# Mutating a nanobody against a rhodanese-like protein

The target is a rhodanese-like domain-containing protein from Alphaproteobacteria.

Target sequence: MMIKSVSELVKEAMEQIKTISVKELKIIMETNRKAVIIDIRDIRELKKTGKVKLAKHVPRGMLEFWLDPSSPYFKKELTIDKPKILYCASNWRSALAVKTLQDMGFKNICHVEGGFKAIEDGGFEIEIIN

Starting nanobody, numbered sequentially along the chain: QVQLQESGGGLVQAGGSLKLSCTASGLTIRLYMMGWFRQIARKKREFVASIIPITDVTNYLDSVKGRFIISRDDAKNTLYLQMNSLKPEDTAVYYCAAAKRIVRNLRVGDVDYWGQGTQVTVSS

A model of the two together, with the target as the first chain:
Amino acid sequence: MMIKSVSELVKEAMEQIKTISVKELKIIMETNRKAVIIDIRDIRELKKTGKVKLAKHVPRGMLEFWLDPSSPYFKKELTIDKPKILYCASNWRSALAVKTLQDMGFKNICHVEGGFKAIEDGGFEIEIIN
Amino acid sequence: QVQLQESGGGLVQAGGSLKLSCTASGLTIRLYMMGWFRQIARKKREFVASIIPITDVTNYLDSVKGRFIISRDDAKNTLYLQMNSLKPEDTAVYYCAAAKRIVRNLRVGDVDYWGQGTQVTVSS
């Protein structure tokens, strides 16, 4: 039995999740002050490139645990009711993350095509991480 | 294979209420910018209401604001339009609309899928 490729897994996820452009991200942030941008990358990536200033850093490995209200690791400030827009370096890790959160029952979740670089190129302010 | 099926139209007395439904098949409404348009006889389709996916931010035609409420039930894959305080001017065919792209102001040209329409007639 062959291991399913990550590209096939991402393709399957992409059919069932919402992917937005940076143009659409701007519309969402302008029309809903409750929406939260989440950077799911590893801290080493943030130190190399910075992070979108408005984003909260929730690393991929802790994402489900920090967002689940019944988890002992739940972060109250990452409230379940706020729409959440994830990004990674491009859109593969974020696609898998969104699919996982939807399978857990989260409904107001999407991610950004082109990831960090696309958001930076779209004019969002970047915060240096030391 | 995408279908949007409206229901709930009919004849109603001025000041009355109706609730329109739009059940989707072949698409998941939670992922689409959904809306309602209406067409008064021989005129262009006019925007009535929209709801943005993910955030559920709504927008309304000025003349229906405060009287109409757009909502959706993701479990039933169904979009609603609650129409209250109906006026004869609201008489029209009402269409369910779905757009793949999120836009600030949903227009006819943005819509990817339409329903067949349901007649709402408001008598004096």

Every structure here is computed, and every gain, loss or tie is an estimate rather than a measurement.

## Around the three binding loops

Should the binder take R30→L and L31→A in CDR1, recognition of the target is predicted to deteriorate. Leucine cannot make R30's hydrogen bond to target Q102 and only grazes target N108. Alanine keeps the backbone hydrogen bond to target K18 but loses L31's packing against I17 and K18. Either loss could be responsible.

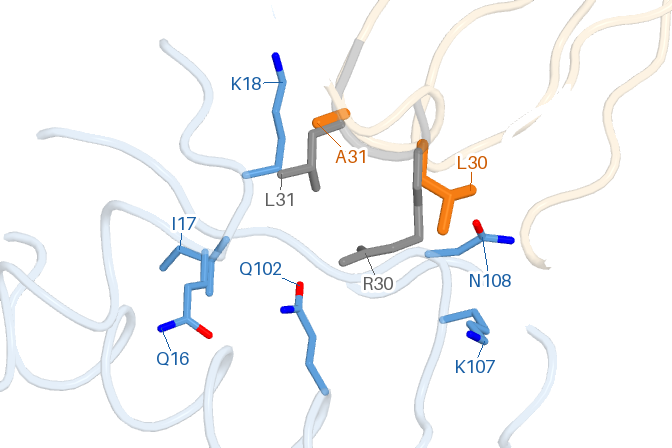
R30→L and L31→A near target I17, K18, Q102 and N108, with old side chains gray, new ones orange and target residues blue. These views use one predicted model apiece and draw its polar contacts as dashes; the text goes by what most predictions agree on, which may be fewer bonds.

The candidate with L31→I and K100→Y is modelled as equivalent to the running best, still the starting design. Isoleucine preserves leucine's contacts. In CDR3, tyrosine keeps the backbone bond to target K18, leans against that residue and hydrogen-bonds to the backbone of target T19. These extras bring no net gain, and neither mutation is kept.

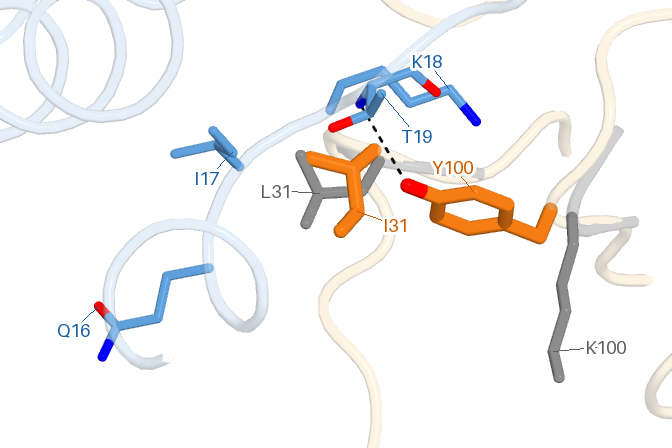
L31→I and K100→Y beside target I17, K18 and T19.

Following I52→L in CDR2 and V103→P in CDR3, predicted binding is severely impaired. The original side chains only brush target T31 and I27, respectively, and the candidate cannot be placed reliably. Proline might distort CDR3 by restricting its backbone, but the contacts offer no explanation.

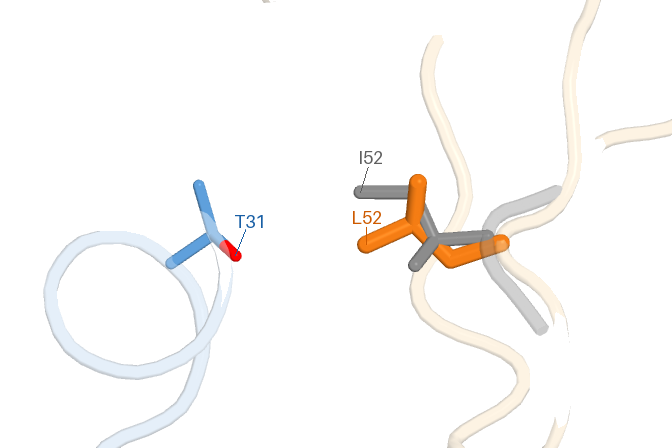
I52→L near target T31, with the candidate laid onto the earlier design's pose.

With L31→F and I54→A, the binder is likely to be far looser than the running best. Phenylalanine retains leucine's contacts and reaches target Q16. In CDR2, however, I54 lies against target K18, N108 and C110 and makes a backbone hydrogen bond to N108, while little alanine keeps only C110. Binder D56 picks up a bond to N108, but R30 loses target Q102. The shrunken side chain at 54 is the likelier culprit.

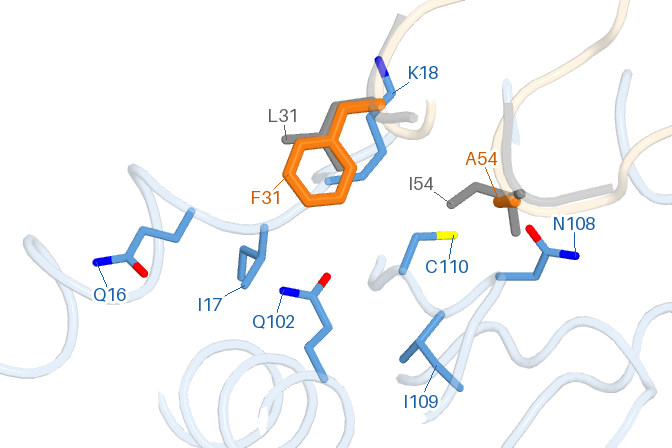
L31→F and I54→A among target Q16, I17, K18, N108 and C110.

In the candidate with R104→A and N105→K, both in CDR3, the computed grip on the target is stronger. Yet alanine gives up R104's salt bridge to target E30 and most of its contact with I27, and binder T55 slips off target N32. Neither residue at 105 engages the target consistently. The contacts do not explain the gain, but this becomes the running best.

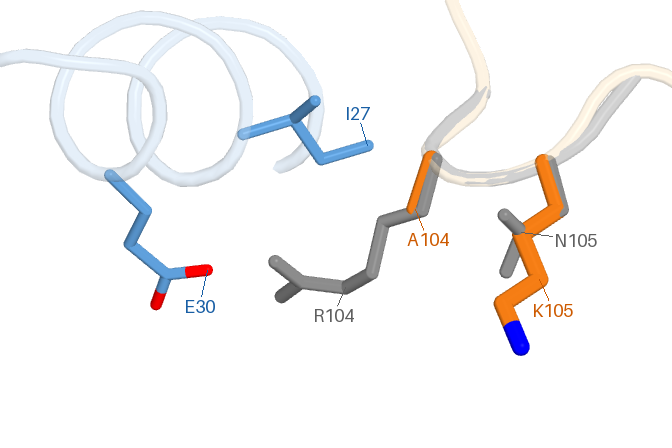
R104→A and N105→K with target I27 and E30.

## CDR2 and its neighbors

Should T55→V and V103→T be added, recognition is expected to improve. T55 rests on target P83 alone. Valine, similar in shape but with a methyl replacing the hydroxyl, also meets target N32 and forms a backbone hydrogen bond to it, while binder I52 settles against target T31. Position 103 still just skims target I27. The contacts suggest a better-seated CDR2, and both mutations enter the running best.

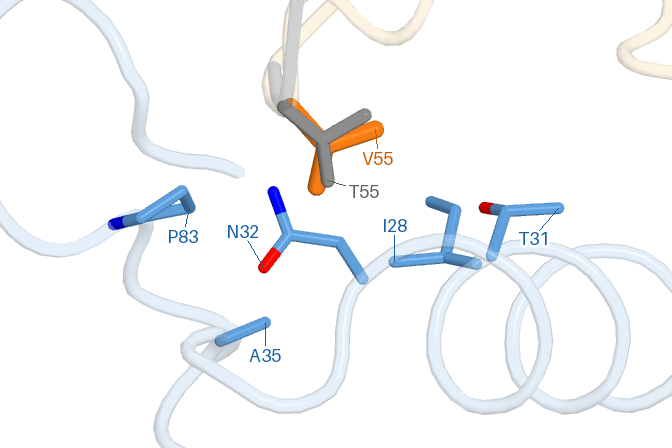
T55→V among target T31, N32 and P83.

The I54→L and V57→S candidate is modelled as a badly compromised binder. Serine adds hydrogen bonds to target T31, which valine simply rests against. Leucine has isoleucine's mass but branches farther from the backbone, and it loses target K18 and the backbone bond to N108. Binder I102 gains target I27 but also loses K18, while binder R30 and L31 let go of Q102 and I17. A change of shape at 54 may unsettle all three loops.

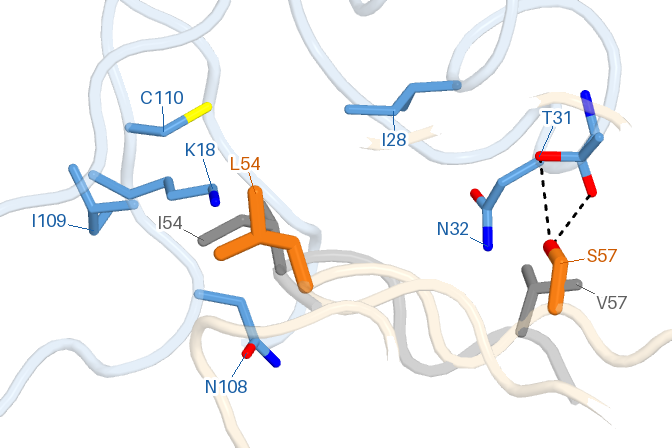
I54→L and V57→S near target K18, T31, N108 and C110.

Following I29→N in CDR1 and A99→G in CDR3, the complex shows greatly impaired binding in the prediction. Neither original residue holds the target, yet the pose shifts. Asparagine brushes target E15, I17 and K18. Binder L31 trades target I17 for I20 and loses its backbone bond to K18, and binder R30 loses Q102. The original pair may support the loops from within.

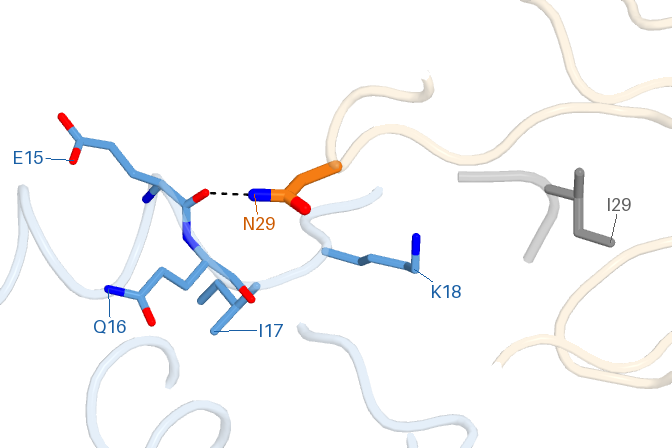
I29→N beside target E15, I17 and K18, with the old binder laid onto the new pose.

With V55→T and V57→A, the binder is likely looser than the running best. The restored threonine keeps target P83 but leaves N32, making its backbone bond to target R33 instead. Alanine still reaches target T31, though binder I52 no longer does. This fits a preference for valine at 55, but the smaller residue at 57 may contribute.

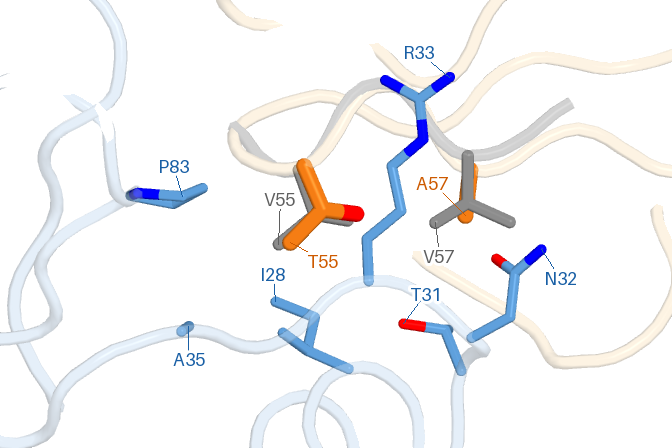
V55→T and V57→A near target T31, N32, R33 and P83.

In the I52→V and I54→L candidate, the predicted attachment is much weaker. The shorter valine falls away from target T31. Leucine again loses target K18 and the backbone bond to N108, and binder R30, L31 and I102 shed the same contacts as before. Seeing this with a different partner mutation strengthens the case against leucine at 54.

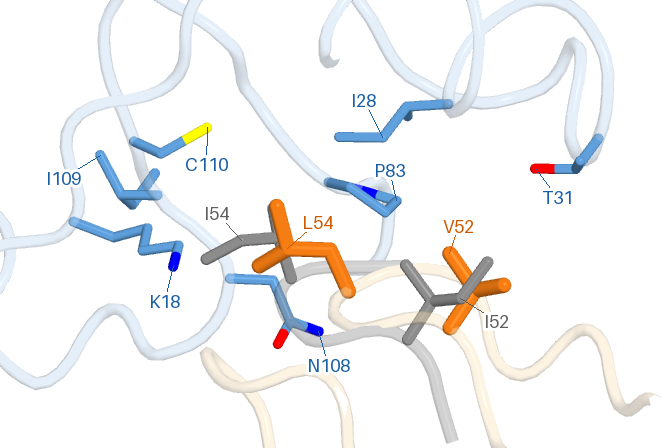
I52→V and I54→L with target K18, T31, N108 and C110.

Should L31→Y and I54→N be made, recognition is predicted to deteriorate sharply. No trustworthy pose emerges, so the new contacts are unknown. Both mutations put polar groups where aliphatic side chains flank target K18, and burying such groups without hydrogen-bond partners could be costly.

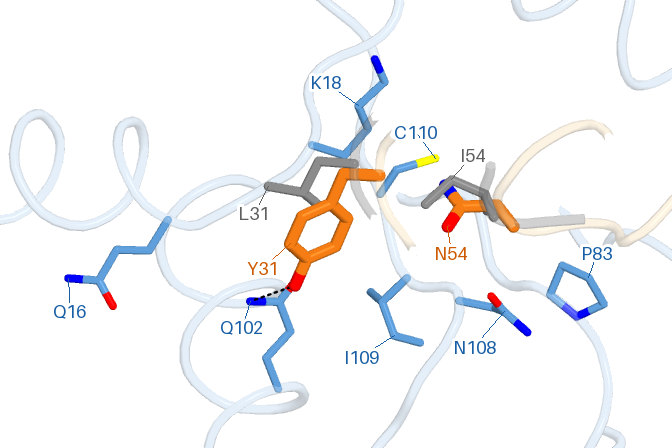
L31→Y and I54→N with target Q16, K18, N108 and C110.

The candidate carrying I52→L and T103→V is modelled as a poorer binder. Leucine makes only glancing contact with target T31, and position 103 stays marginal at target I27. Binder V55 loses its backbone bond to N32, L31 leaves target I17, and R30 switches from target Q102 to N108. Isoleucine at 52 may help seat the loops, though the reversion at 103 is not ruled out.

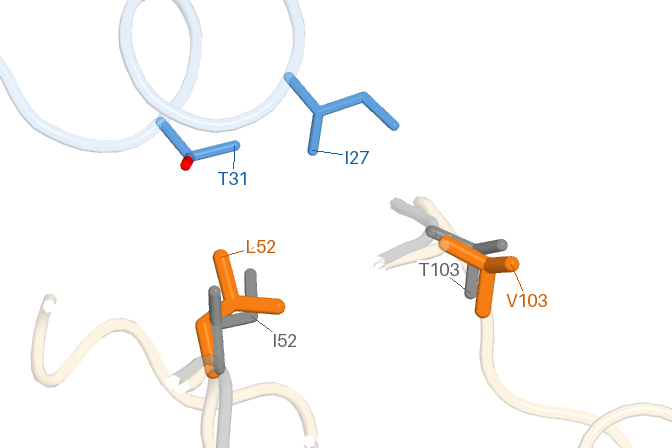
I52→L and T103→V near target T31 and I27.

## The contacts from CDR1 through CDR3

Following R30→M and V55→I, computed binding is heavily impaired. In the running best, R30 hydrogen-bonds to target Q102 and the backbone of K107. Methionine has no side-chain donor and finds no lasting contact. Isoleucine keeps P83 and the backbone bond to N32, but its packing moves from N32 to target I28, and binder I52 loses target T31. Lost polar bonds and extra bulk could both matter.

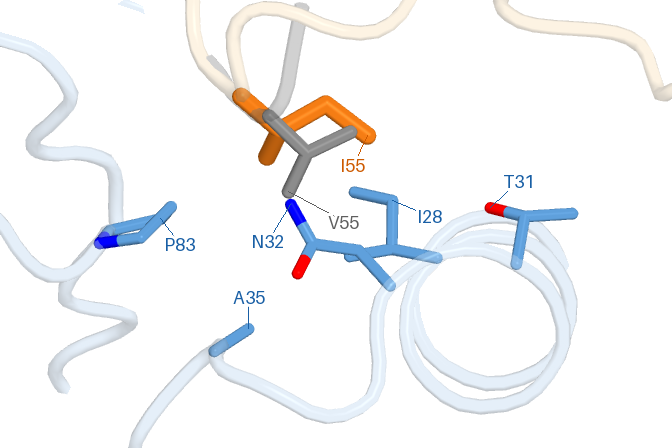
V55→I among target I28, T31, N32 and P83.

With L31→G and R101→A, the binder is expected to be looser than the running best. Like alanine earlier, glycine keeps the backbone bond to target K18 but loses the packing against I17 and K18. Position 101 hardly meets target E24 either way, although its binder neighbor I102 loses target I28. The hydrocarbon side chain at 31 seems to offer something the backbone bond cannot replace.

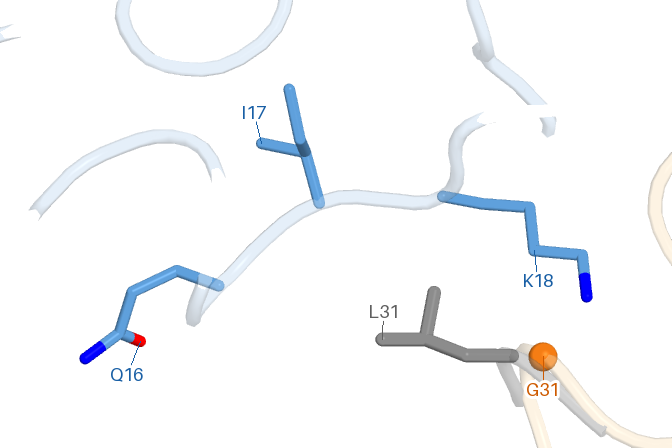
L31→G beside target Q16, I17 and K18.

In the R30→P and I54→T candidate, the modelled hold on the target is far weaker. Proline loses both of arginine's hydrogen bonds. Threonine branches like isoleucine and touches target N108, I109 and C110, yet misses K18 and the backbone bond to N108. Branching alone apparently cannot stand in for isoleucine's length and hydrophobicity.

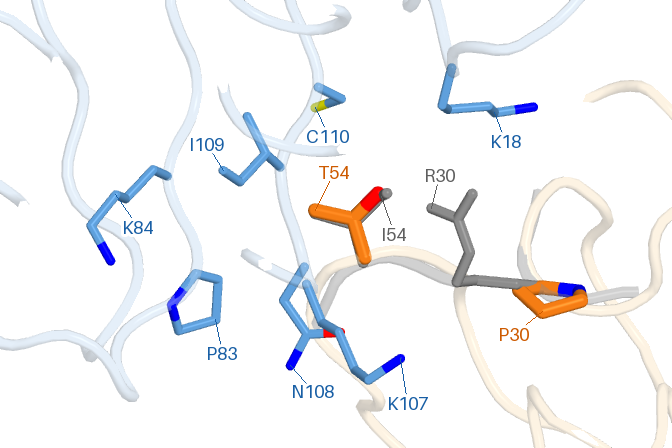
R30→P and I54→T near target K18, K107, N108 and C110.

Should I54→K and V55→I be made, predicted recognition deteriorates drastically. The model finds no dependable placement for this candidate. Lysine would bring a positive charge to the spot where I54 meets target K18, which could be repulsive, and the larger residue at 55 may add strain.

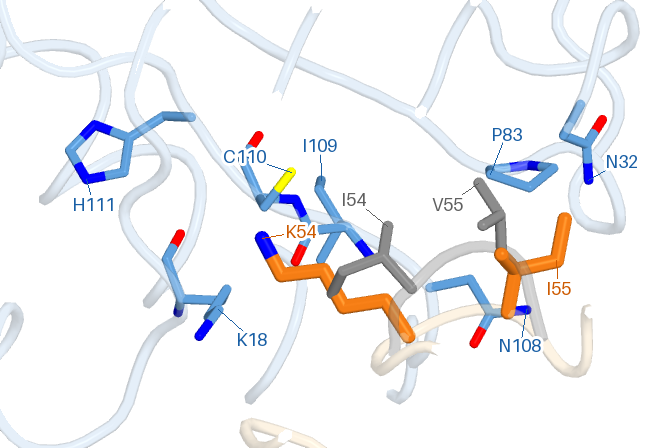
I54→K and V55→I near target K18, N32, P83 and N108, with the candidate laid onto the earlier design's pose.

The V57→S and I102→V candidate is modelled as a compromised binder. Serine stays against target T31 and hydrogen-bonds to its backbone. In CDR3, I102 spans target K18, E24 and I28, whereas valine, one carbon shorter, keeps only its packing and backbone bond with E24. That lost reach plausibly outweighs the new polar contact.

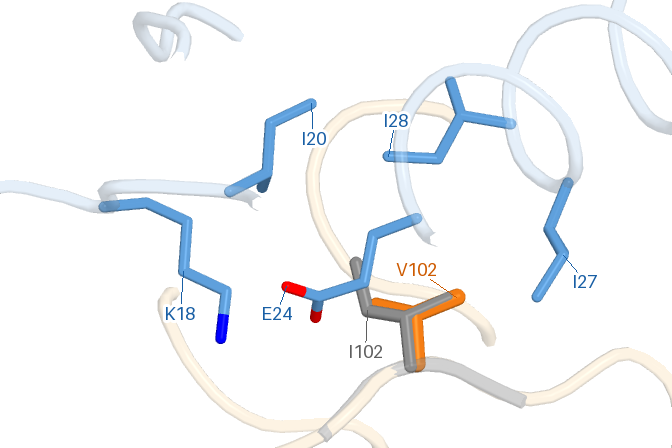
I102→V among target K18, E24 and I28.

## What the target asks of a binder

The best design overall carries T55→V, V103→T, R104→A and N105→K. It has a confidently modelled interface and is predicted to bind better than the start.

Final sequence: QVQLQESGGGLVQAGGSLKLSCTASGLTIRLYMMGWFRQIARKKREFVASIIPIVDVTNYLDSVKGRFIISRDDAKNTLYLQMNSLKPEDTAVYYCAAAKRITAKLRVGDVDYWGQGTQVTVSS

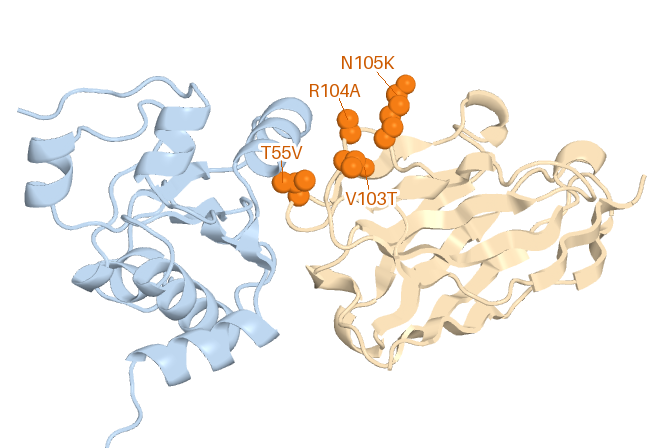
The whole final complex, with the target pale blue, the binder pale orange and side chains that differ from the start as orange spheres.

Because mutations come in pairs, preferences at single positions are inferences. Most consistently, the predictions favor isoleucine at binder position 54, against target K18, N108 and C110: every candidate replacing it fares far worse. They also favor leucine or isoleucine at 31 for target I17 and K18, isoleucine at 102 to span K18, E24 and I28, and arginine at 30 to donate hydrogen bonds to Q102 and K107.

In the rest of CDR2, they favor closely fitted, branched hydrophobic residues: I52 and V57 against target T31, and V55 against N32 and P83. Backbone hydrogen bonds from binder positions 31, 54, 55, 100 and 102 complete the interface. Position 100 appears to accept lysine or tyrosine, and the salt bridge from 104 seems dispensable.

The predictions argue against trimming or reshaping the hydrophobic contacts, trading them for polar groups, enlarging 55, putting proline at 103, or disturbing binder I29 and A99 together.